# A helical minibinder against an AraC family regulator

The surface this binder covers is largely hydrophobic, formed by a helix, the strands beside it and several bordering loops. It belongs to an AraC family transcriptional regulator from Gammaproteobacteria, and the sequence may represent just one domain. The binder has 69 residues and two helices.

Target: MSTITVAIVITEGFSTFHVSVPLILFGEILEGKALFSRRVCAEEPGLIWSAEGTAMRAEYGLDALAEADIVIIPFWKHIHERPSETLLSALVAAWKNGAQVVGLCLGSFVLAYTGLLDGKRAATHWEAERDFQMLFPAVHLDVNVLYVEDERISTSAGTAAALDCCLH

Starting binder: NRAFREMEEDFERSFNSLLRFYIRVLRRNGVDEDVIEKNSKLSERDARDYIREAREFFRERRRRRRRRQ

The predicted pose of the binder on its target:
Amino acid sequence: MSTITVAIVITEGFSTFHVSVPLILFGEILEGKALFSRRVCAEEPGLIWSAEGTAMRAEYGLDALAEADIVIIPFWKHIHERPSETLLSALVAAWKNGAQVVGLCLGSFVLAYTGLLDGKRAATHWEAERDFQMLFPAVHLDVNVLYVEDERISTSAGTAAALDCCLH
Amino acid sequence: NRAFREMEEDFERSFNSLLRFYIRVLRRNGVDEDVIEKNSKLSERDARDYIREAREFFRERRRRRRRRQ
Repeated sequence: MSTITVAIVITEGFSTFHVSVPLILFGEILEGKALFSRRVCAEEPGLIWSAEGTAMRAEYGLDALAEADIVIIPFWKHIHERPSETLLSALVAAWKNGAQVVGLCLGSFVLAYTGLLDGKRAATHWEAERDFQMLFPAVHLDVNVLYVEDERISTSAGTAAALDCCLH
Repeated sequence: NRAFREMEEDFERSFNSLLRFYIRVLRRNGVDEDVIEKNSKLSERDARDYIREAREFFRERRRRRRRRQ
């Protein structure tokens, strides 16, 4: 099995909780061999500060997205704020180069801003469905599913697992 | 920021969603189902450990801020 490169995009003010998800899942666990090569990427490499007051080092710039097999946008803080053209262009280039592109939670808004979701099926956080539809009427938002993949673009609404019941 | 409990819920939702994607990637790359199951259980355990540790970490930071340095 060849190593799969996973680019995880972070921005200033990122959520440590959301960013930790892909870090845990794509960590090296399997039989002592690295299945995944994780790369933490930011527009400006260096120390990126979380909303919780901690720092994470992004060793890569956004040009690394075009070389990745999987690109993950774990979160987006400002749904009405269009991402930089640098980030949008890097995501489009990665997708055109064959990468699977994943938007978790509100990260789906970043993918919608690229234009790549136009005419495609998508999911987003259930609390943001109205905002998503207003901003992106050309996207076929599926409110009945927890996860959608369409032409190597994956988006999720989350899960209604028993954990939600236990938390209430 | 959101309450810590809401952050835990968002983490769990995101983890479960990405776990489905993760499993499909492993299958597509020919990983045996036994190995997929073992890795998924390890990842679920690591997620639970992370939340436990994160909860304590942020409780300690809140105590320090309230004590005044």

All structures and outcomes here are computed, so they predict binding without measuring it. Each step makes substitutions in the template, the best design so far, and is compared with it. Substituted residues always belong to the binder.

## The rim and the central patch

What happens with Glu9 to Leu and Phe58 to Tyr? The variant scores far below the template. Glu9 has no steady contact, while Phe58, on the second helix, rests against the target's Phe17 and Glu52. The added hydroxyl may fit poorly there, but no reliable complex is predicted, and either substitution could be responsible.

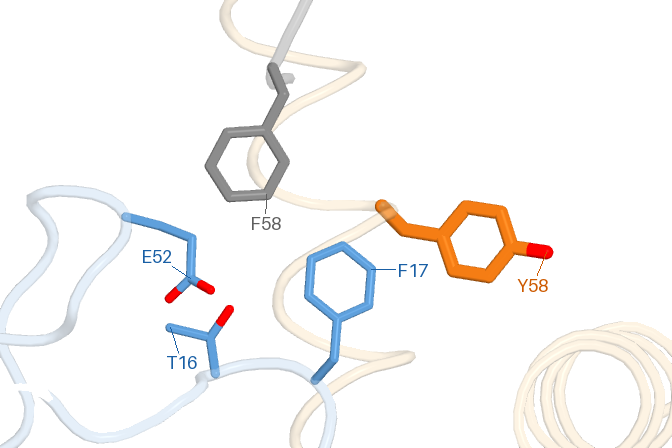
Phe58 to Tyr, overlaid on the template's pose near the target's Thr16, Phe17 and Glu52, with the old side chain gray, the new one orange and target residues blue. Dashes in these pictures mark polar contacts in a single prediction; a bond that most other predictions lack is treated as absent in the text.

How about Glu9 to Tyr with Arg61 to Ile? This pair is inferior by the score. Tyr9 reaches the target's Leu163, while Ile61 gives up the arginine's faint contact with the target's Glu52, Gly53 and Thr54. A new hydrophobic contact does not guarantee a better design.

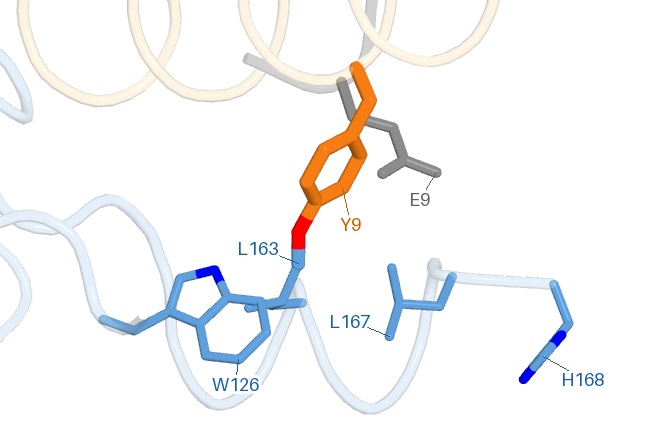
Glu9 to Tyr, with the target's Trp126, Leu163, Leu167 and His168.

What follows from Asn1 to Tyr and Phe21 to Gln? The design falls far below the template's score. Asn1 makes no steady contact, but Phe21, on the first helix, lies among the target's Phe26, Ile70, Gln100, Val102 and Tyr147. The variant has no dependable pose, plausibly because a polar amide is a poor replacement for a ring in this mostly nonpolar pocket.

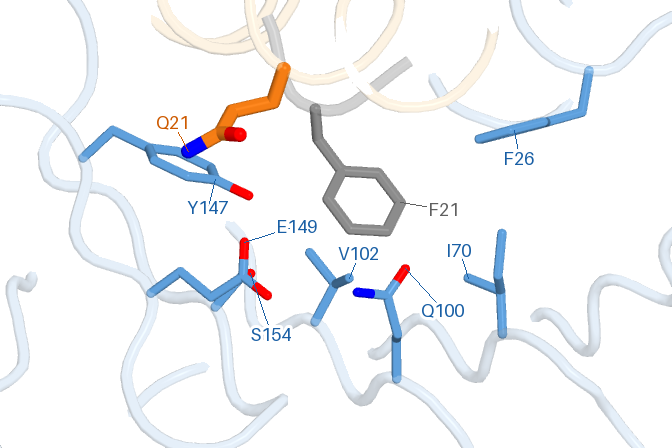
Phe21 to Gln, overlaid on the template's pose among the target's Phe26, Ile70, Val102 and Tyr147.

Where do Tyr22 to Phe and Arg24 to Gly lead? By the score, the result is greatly inferior. Phe22 still meets the target's Leu25, Phe26 and Phe36, but Gly24 loses both the contact with the target's Tyr147 and a salt bridge to its Glu149. The pose shifts too. Glycine may loosen the helix, although the missing tyrosine hydroxyl could also matter.

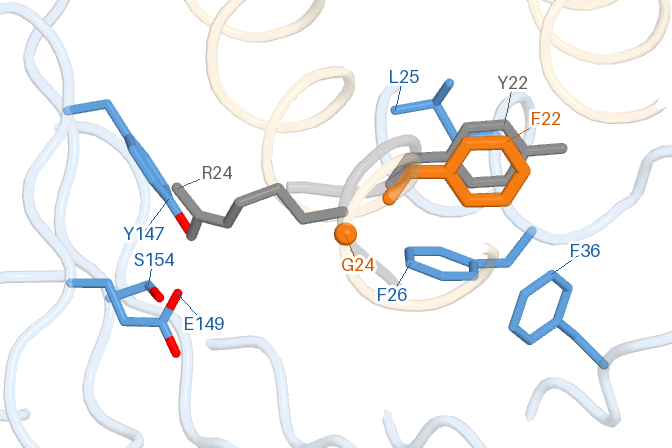
Tyr22 to Phe and Arg24 to Gly, with the target's Leu25, Phe26, Phe36, Tyr147 and Glu149.

## Around the target's Phe17 and Tyr147

What do Met7 to Trp and Arg20 to Leu do? Together they score below the template. Trp7 keeps methionine's contact with the target's Phe17 but not with its Glu52, and position 20 remains marginal. The binder's Phe57 and Phe58 lose contact with the target's Thr54 and Phe17, respectively, which suggests that the bulky indole disturbs its neighbors.

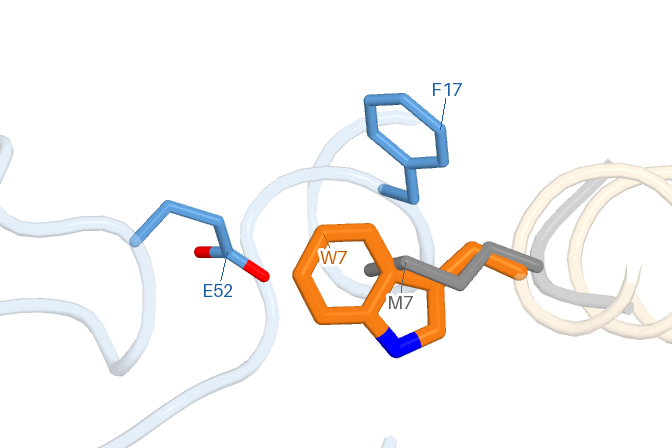
Met7 to Trp, beside the target's Phe17 and Glu52.

And Ile51 to Pro with Phe58 to Leu? The score lands far below the template's. Both original residues touch the target's Phe17, and the variant yields no trustworthy pose. Proline lacks the backbone NH that a helix needs, and leucine offers less surface than phenylalanine, so either could do the damage.

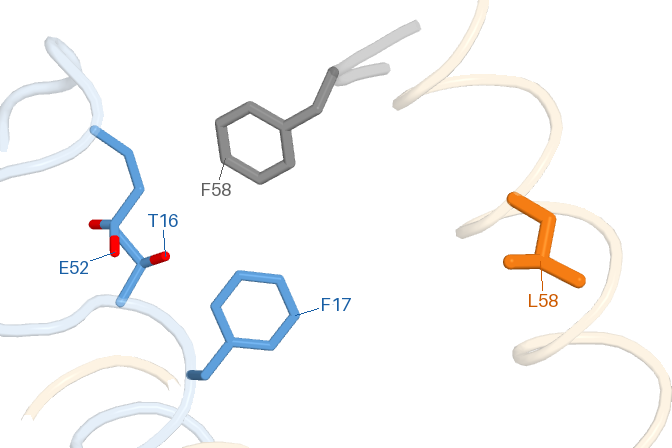
Phe58 to Leu, overlaid on the template's pose near the target's Thr16, Phe17 and Glu52.

How do Arg24 to Val and Arg61 to His fare? They score about level with the template, which stays in place. Neither new residue holds a steady contact, and the salt bridge to the target's Glu149 is gone again. That bridge seems dispensable, so its loss is unlikely to explain the earlier drop with Gly24.

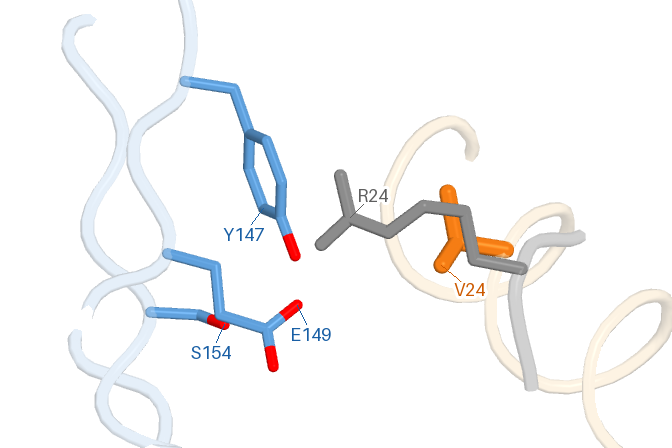
Arg24 to Val, near the target's Tyr147, Glu149 and Ser154.

## Along the target's helix

What comes of Ser14 to Thr and Ser43 to Lys? This variant scores far above the template and replaces it. Ser14 touches only the target's Val21, whereas threonine, with its extra methyl, also meets the target's His18 and Leu104. On the second helix, Ser43 merely grazes the target's Ile24 and Leu25. Lys43 lies against both and hydrogen bonds to the backbone of the target's Ile24 and Glu28.

The binder's Tyr22 and Asn39 also gain hydrogen bonds, to the target's backbone at Leu25 and Leu30. Snugger packing and better polar anchoring probably both help, but the credit belongs to the pair.

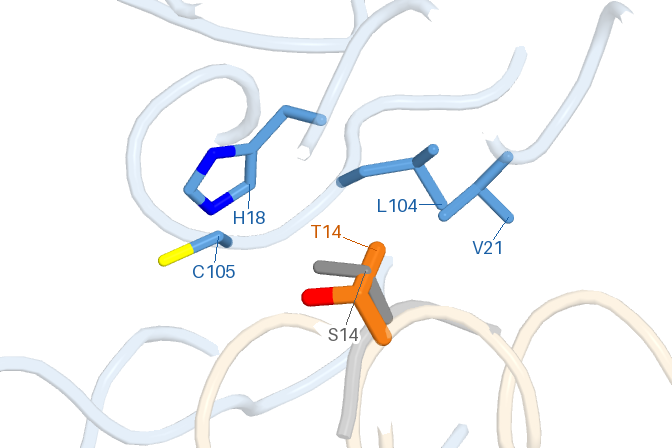
Ser14 to Thr, with the target's His18, Val21, Leu104 and Cys105.

What about Thr14 to Trp and Phe21 to Val? The variant is far inferior by the score. Trp14 spreads to the target's Phe17, Cys105 and Gly158 and bonds to the backbone of its Ala157. Val21, however, cannot reach the target's Phe26 or Tyr147, and the binder's Tyr22 loses its hydrogen bond. An underfilled pocket, a crowded position 14, or both may outweigh the new contacts.

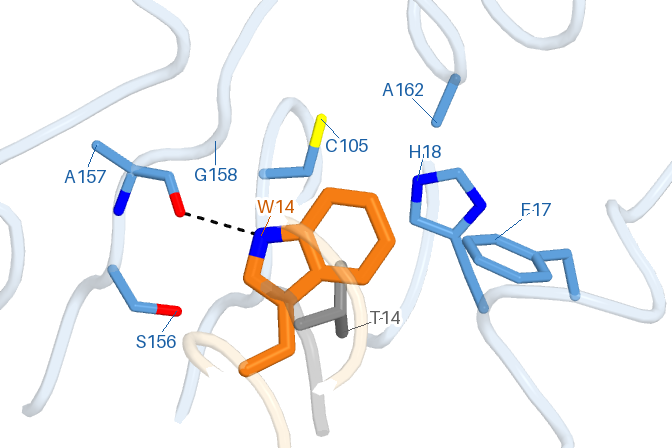
Thr14 to Trp, with the target's Phe17, His18, Cys105, Ala157 and Gly158.

How does the design respond to Phe11 to Val and Ser17 to Met? Its score is essentially unchanged, and neither substitution is kept. Val11 lets go of the target's Val21 and Ile24, retaining its Phe17 and adding its His18. Met17 turns slight contacts with the target's Leu146 and Ser156 into firmer packing. A loss and a gain may be cancelling.

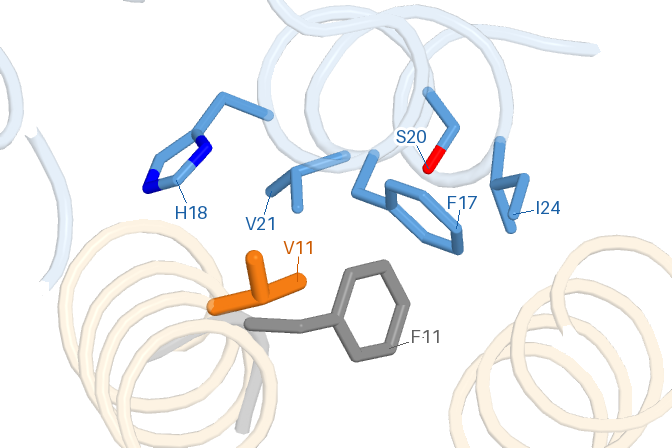
Phe11 to Val, beside the target's Phe17, His18, Val21 and Ile24.

What is the effect of Met7 to Tyr and Leu42 to Tyr? The pair scores below the template. Tyr7 touches the target's Phe17 as methionine does, and Tyr42 sits more firmly on the target's Leu30. These contacts do not explain the decline, though this is another lower-scoring variant with a ring at position 7.

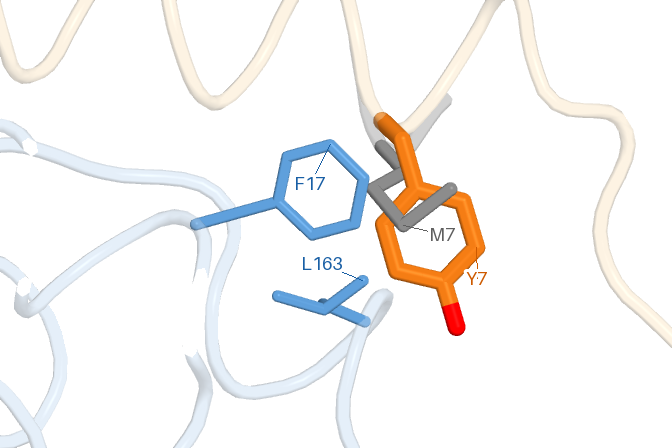
Met7 to Tyr, with the target's Phe17 and Leu163.

Where do Thr14 to Ser and Lys43 to His leave the design? They put it far below the template by the score. Ser14 again touches only the target's Val21. His43 bonds to the target's backbone at Ile24 and Leu25 but not at Glu28, and the binder's Tyr22 and Arg61 lose their hydrogen bonds to the target's backbone. This supports Thr14 and Lys43 as a pair without separating their contributions.

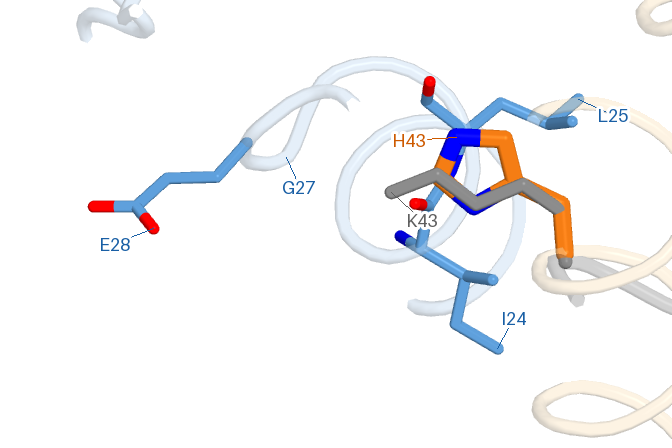
Lys43 to His, near the target's Ile24, Leu25, Gly27 and Glu28.

## The loop at Thr159 and the face of the target's helix

What happens with Arg13 to Ala and Ala54 to Ser? The score holds about steady, so the template remains. Ala13 keeps contact with the target's Gly158 but not its Thr159, and Ser54 touches the target's Phe17 as alanine does. The long arginine appears to contribute little.

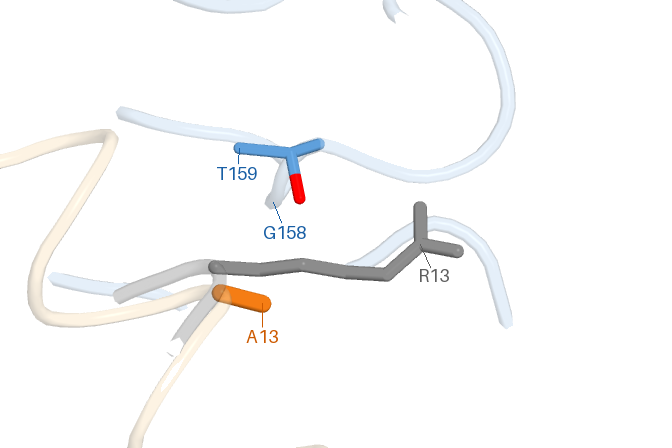
Arg13 to Ala, beside the target's Gly158 and Thr159.

How do Arg20 to Leu and Tyr50 to Trp compare? This design is superior by the score and becomes the template. Leu20 only brushes the target's Leu146 and Tyr147. On the second helix, Tyr50 covers the target's Ser20 and Ile24, and the broader indole extends that coverage to its Thr16 and Phe17. Tryptophan is the likelier source of the gain, although leucine, which suits a helix, may contribute.

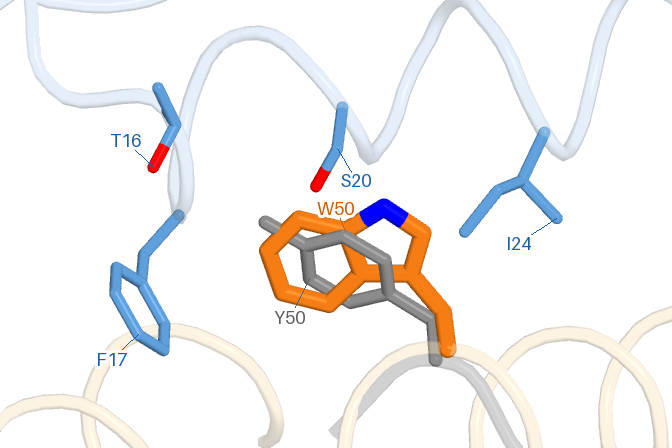
Tyr50 to Trp, against the target's Thr16, Phe17, Ser20 and Ile24.

What do Arg13 to Glu and Asn16 to Ala bring? The variant scores on a par with the template and is set aside. Glu13 trades contact with the target's Thr159 for its Gly158 and a hydrogen bond to its His125. Position 16 stays peripheral. The new bond brings no evident benefit, perhaps because water competes for it at the rim.

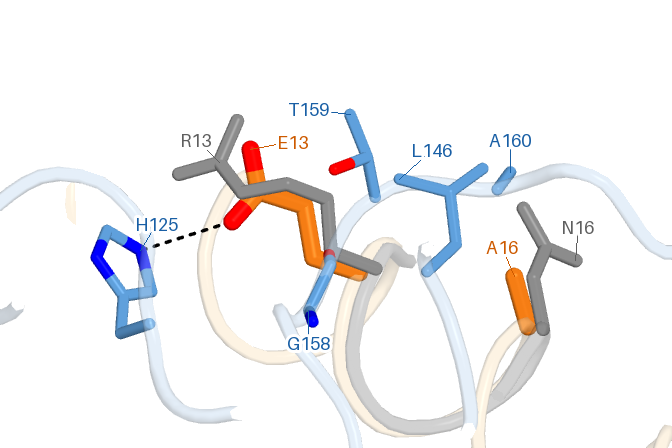
Arg13 to Glu and Asn16 to Ala, with the target's His125, Leu146, Gly158 and Thr159.

And if Arg13 to Glu is paired with Asp46 to Glu? The score again shows no real difference, and the template stands. Glu13 now hydrogen bonds to the target's Thr159, while Glu46, like the aspartate, only skims the target's Ile24. Position 13 seems to accept either charge.

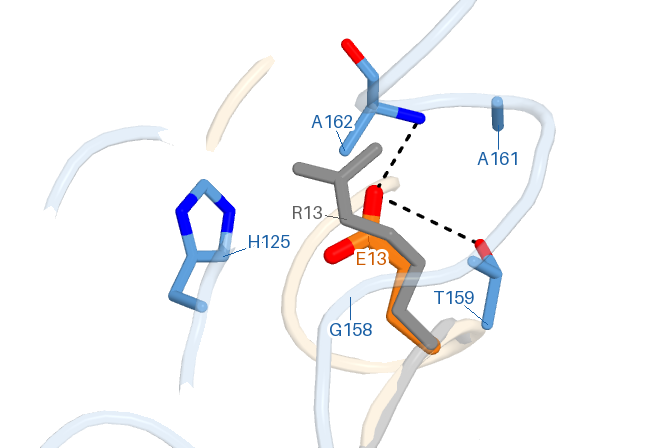
Arg13 to Glu, near the target's His125, Gly158 and Thr159.

What results from Leu18 to Val and Ala54 to Gln? The variant roughly matches the template's score and is not adopted. Val18 keeps the target's Val21, Leu25 and Leu104 but loses its Pro22, Phe26 and Ile72. Gln54 still touches the target's Phe17. The binder's Arg24 gains a hydrogen bond to the target's Tyr147, but the contacts do not clearly explain why a smaller central residue is tolerated.

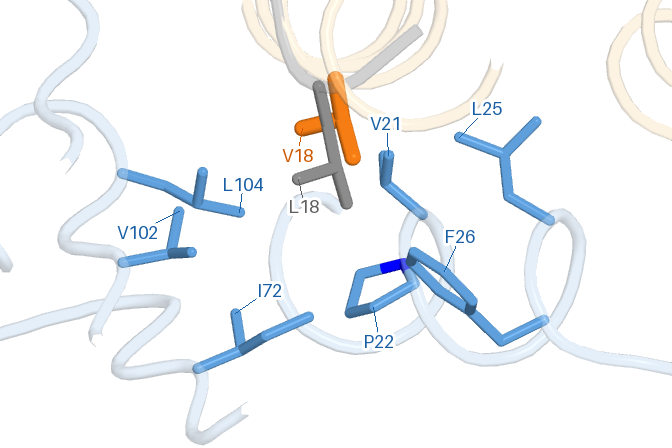
Leu18 to Val, among the target's Val21, Pro22, Leu25, Phe26, Ile72 and Leu104.

How do Trp50 to Val and Arg61 to Tyr turn out? They score far below the template. Of tryptophan's partners on the target, Val50 retains only Ile24, and Tyr61 loses the hydrogen bond to the backbone of the target's Glu52. Since histidine at position 61 was tolerated earlier, the missing indole is the stronger suspect, though it is not tested alone.

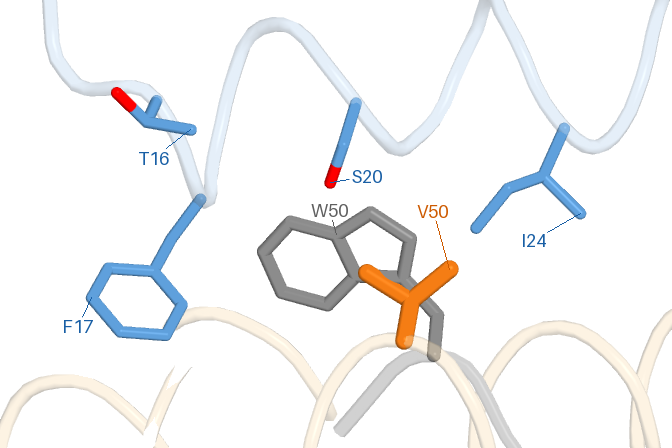
Trp50 to Val, with the target's Thr16, Phe17, Ser20 and Ile24.

## The whole interface

The best design carries Ser14 to Thr, Arg20 to Leu, Ser43 to Lys and Tyr50 to Trp. It scores far above the starting binder, and its interface is predicted with confidence.

Final binder: NRAFREMEEDFERTFNSLLLFYIRVLRRNGVDEDVIEKNSKLKERDARDWIREAREFFRERRRRRRRRQ

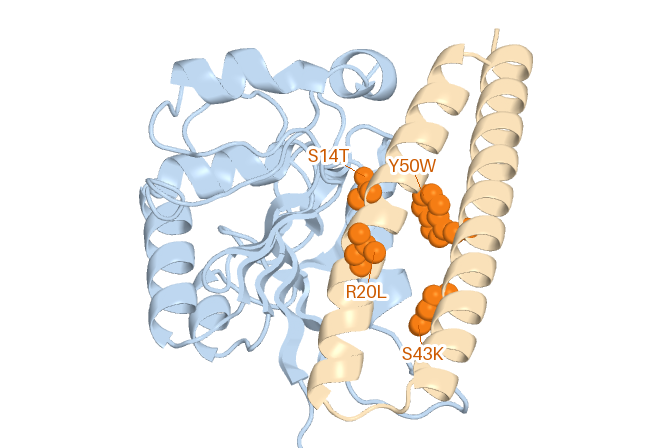
The final complex, with the target pale blue, the binder pale orange and the side chains that differ from the start as orange spheres.

The predictions favor a hydrophobic core secured by hydrogen bonds to the target's backbone. On the binder's first helix, that means an aromatic Phe21 in the pocket between the target's Phe26, Ile70, Val102 and Tyr147, an aliphatic residue at 18, and Tyr22 beside the target's Leu25. A compact Thr14 against the target's His18 and Val21 is favored together with a long Lys43 that reaches the target's backbone at Ile24 and Glu28. Around the target's Phe17, the preferred set is a broad Trp50, a flexible Met7, Ile51 and Phe58.

Binder positions 13 and 54 appear permissive, and extra rim contacts are no reliable route to stronger predicted binding. With the caution that every substitution was tried in a pair, the predictions argue against small or polar residues at 21, a small one at 50, rings at 7, replacing Phe58, and glycine or proline within the helices.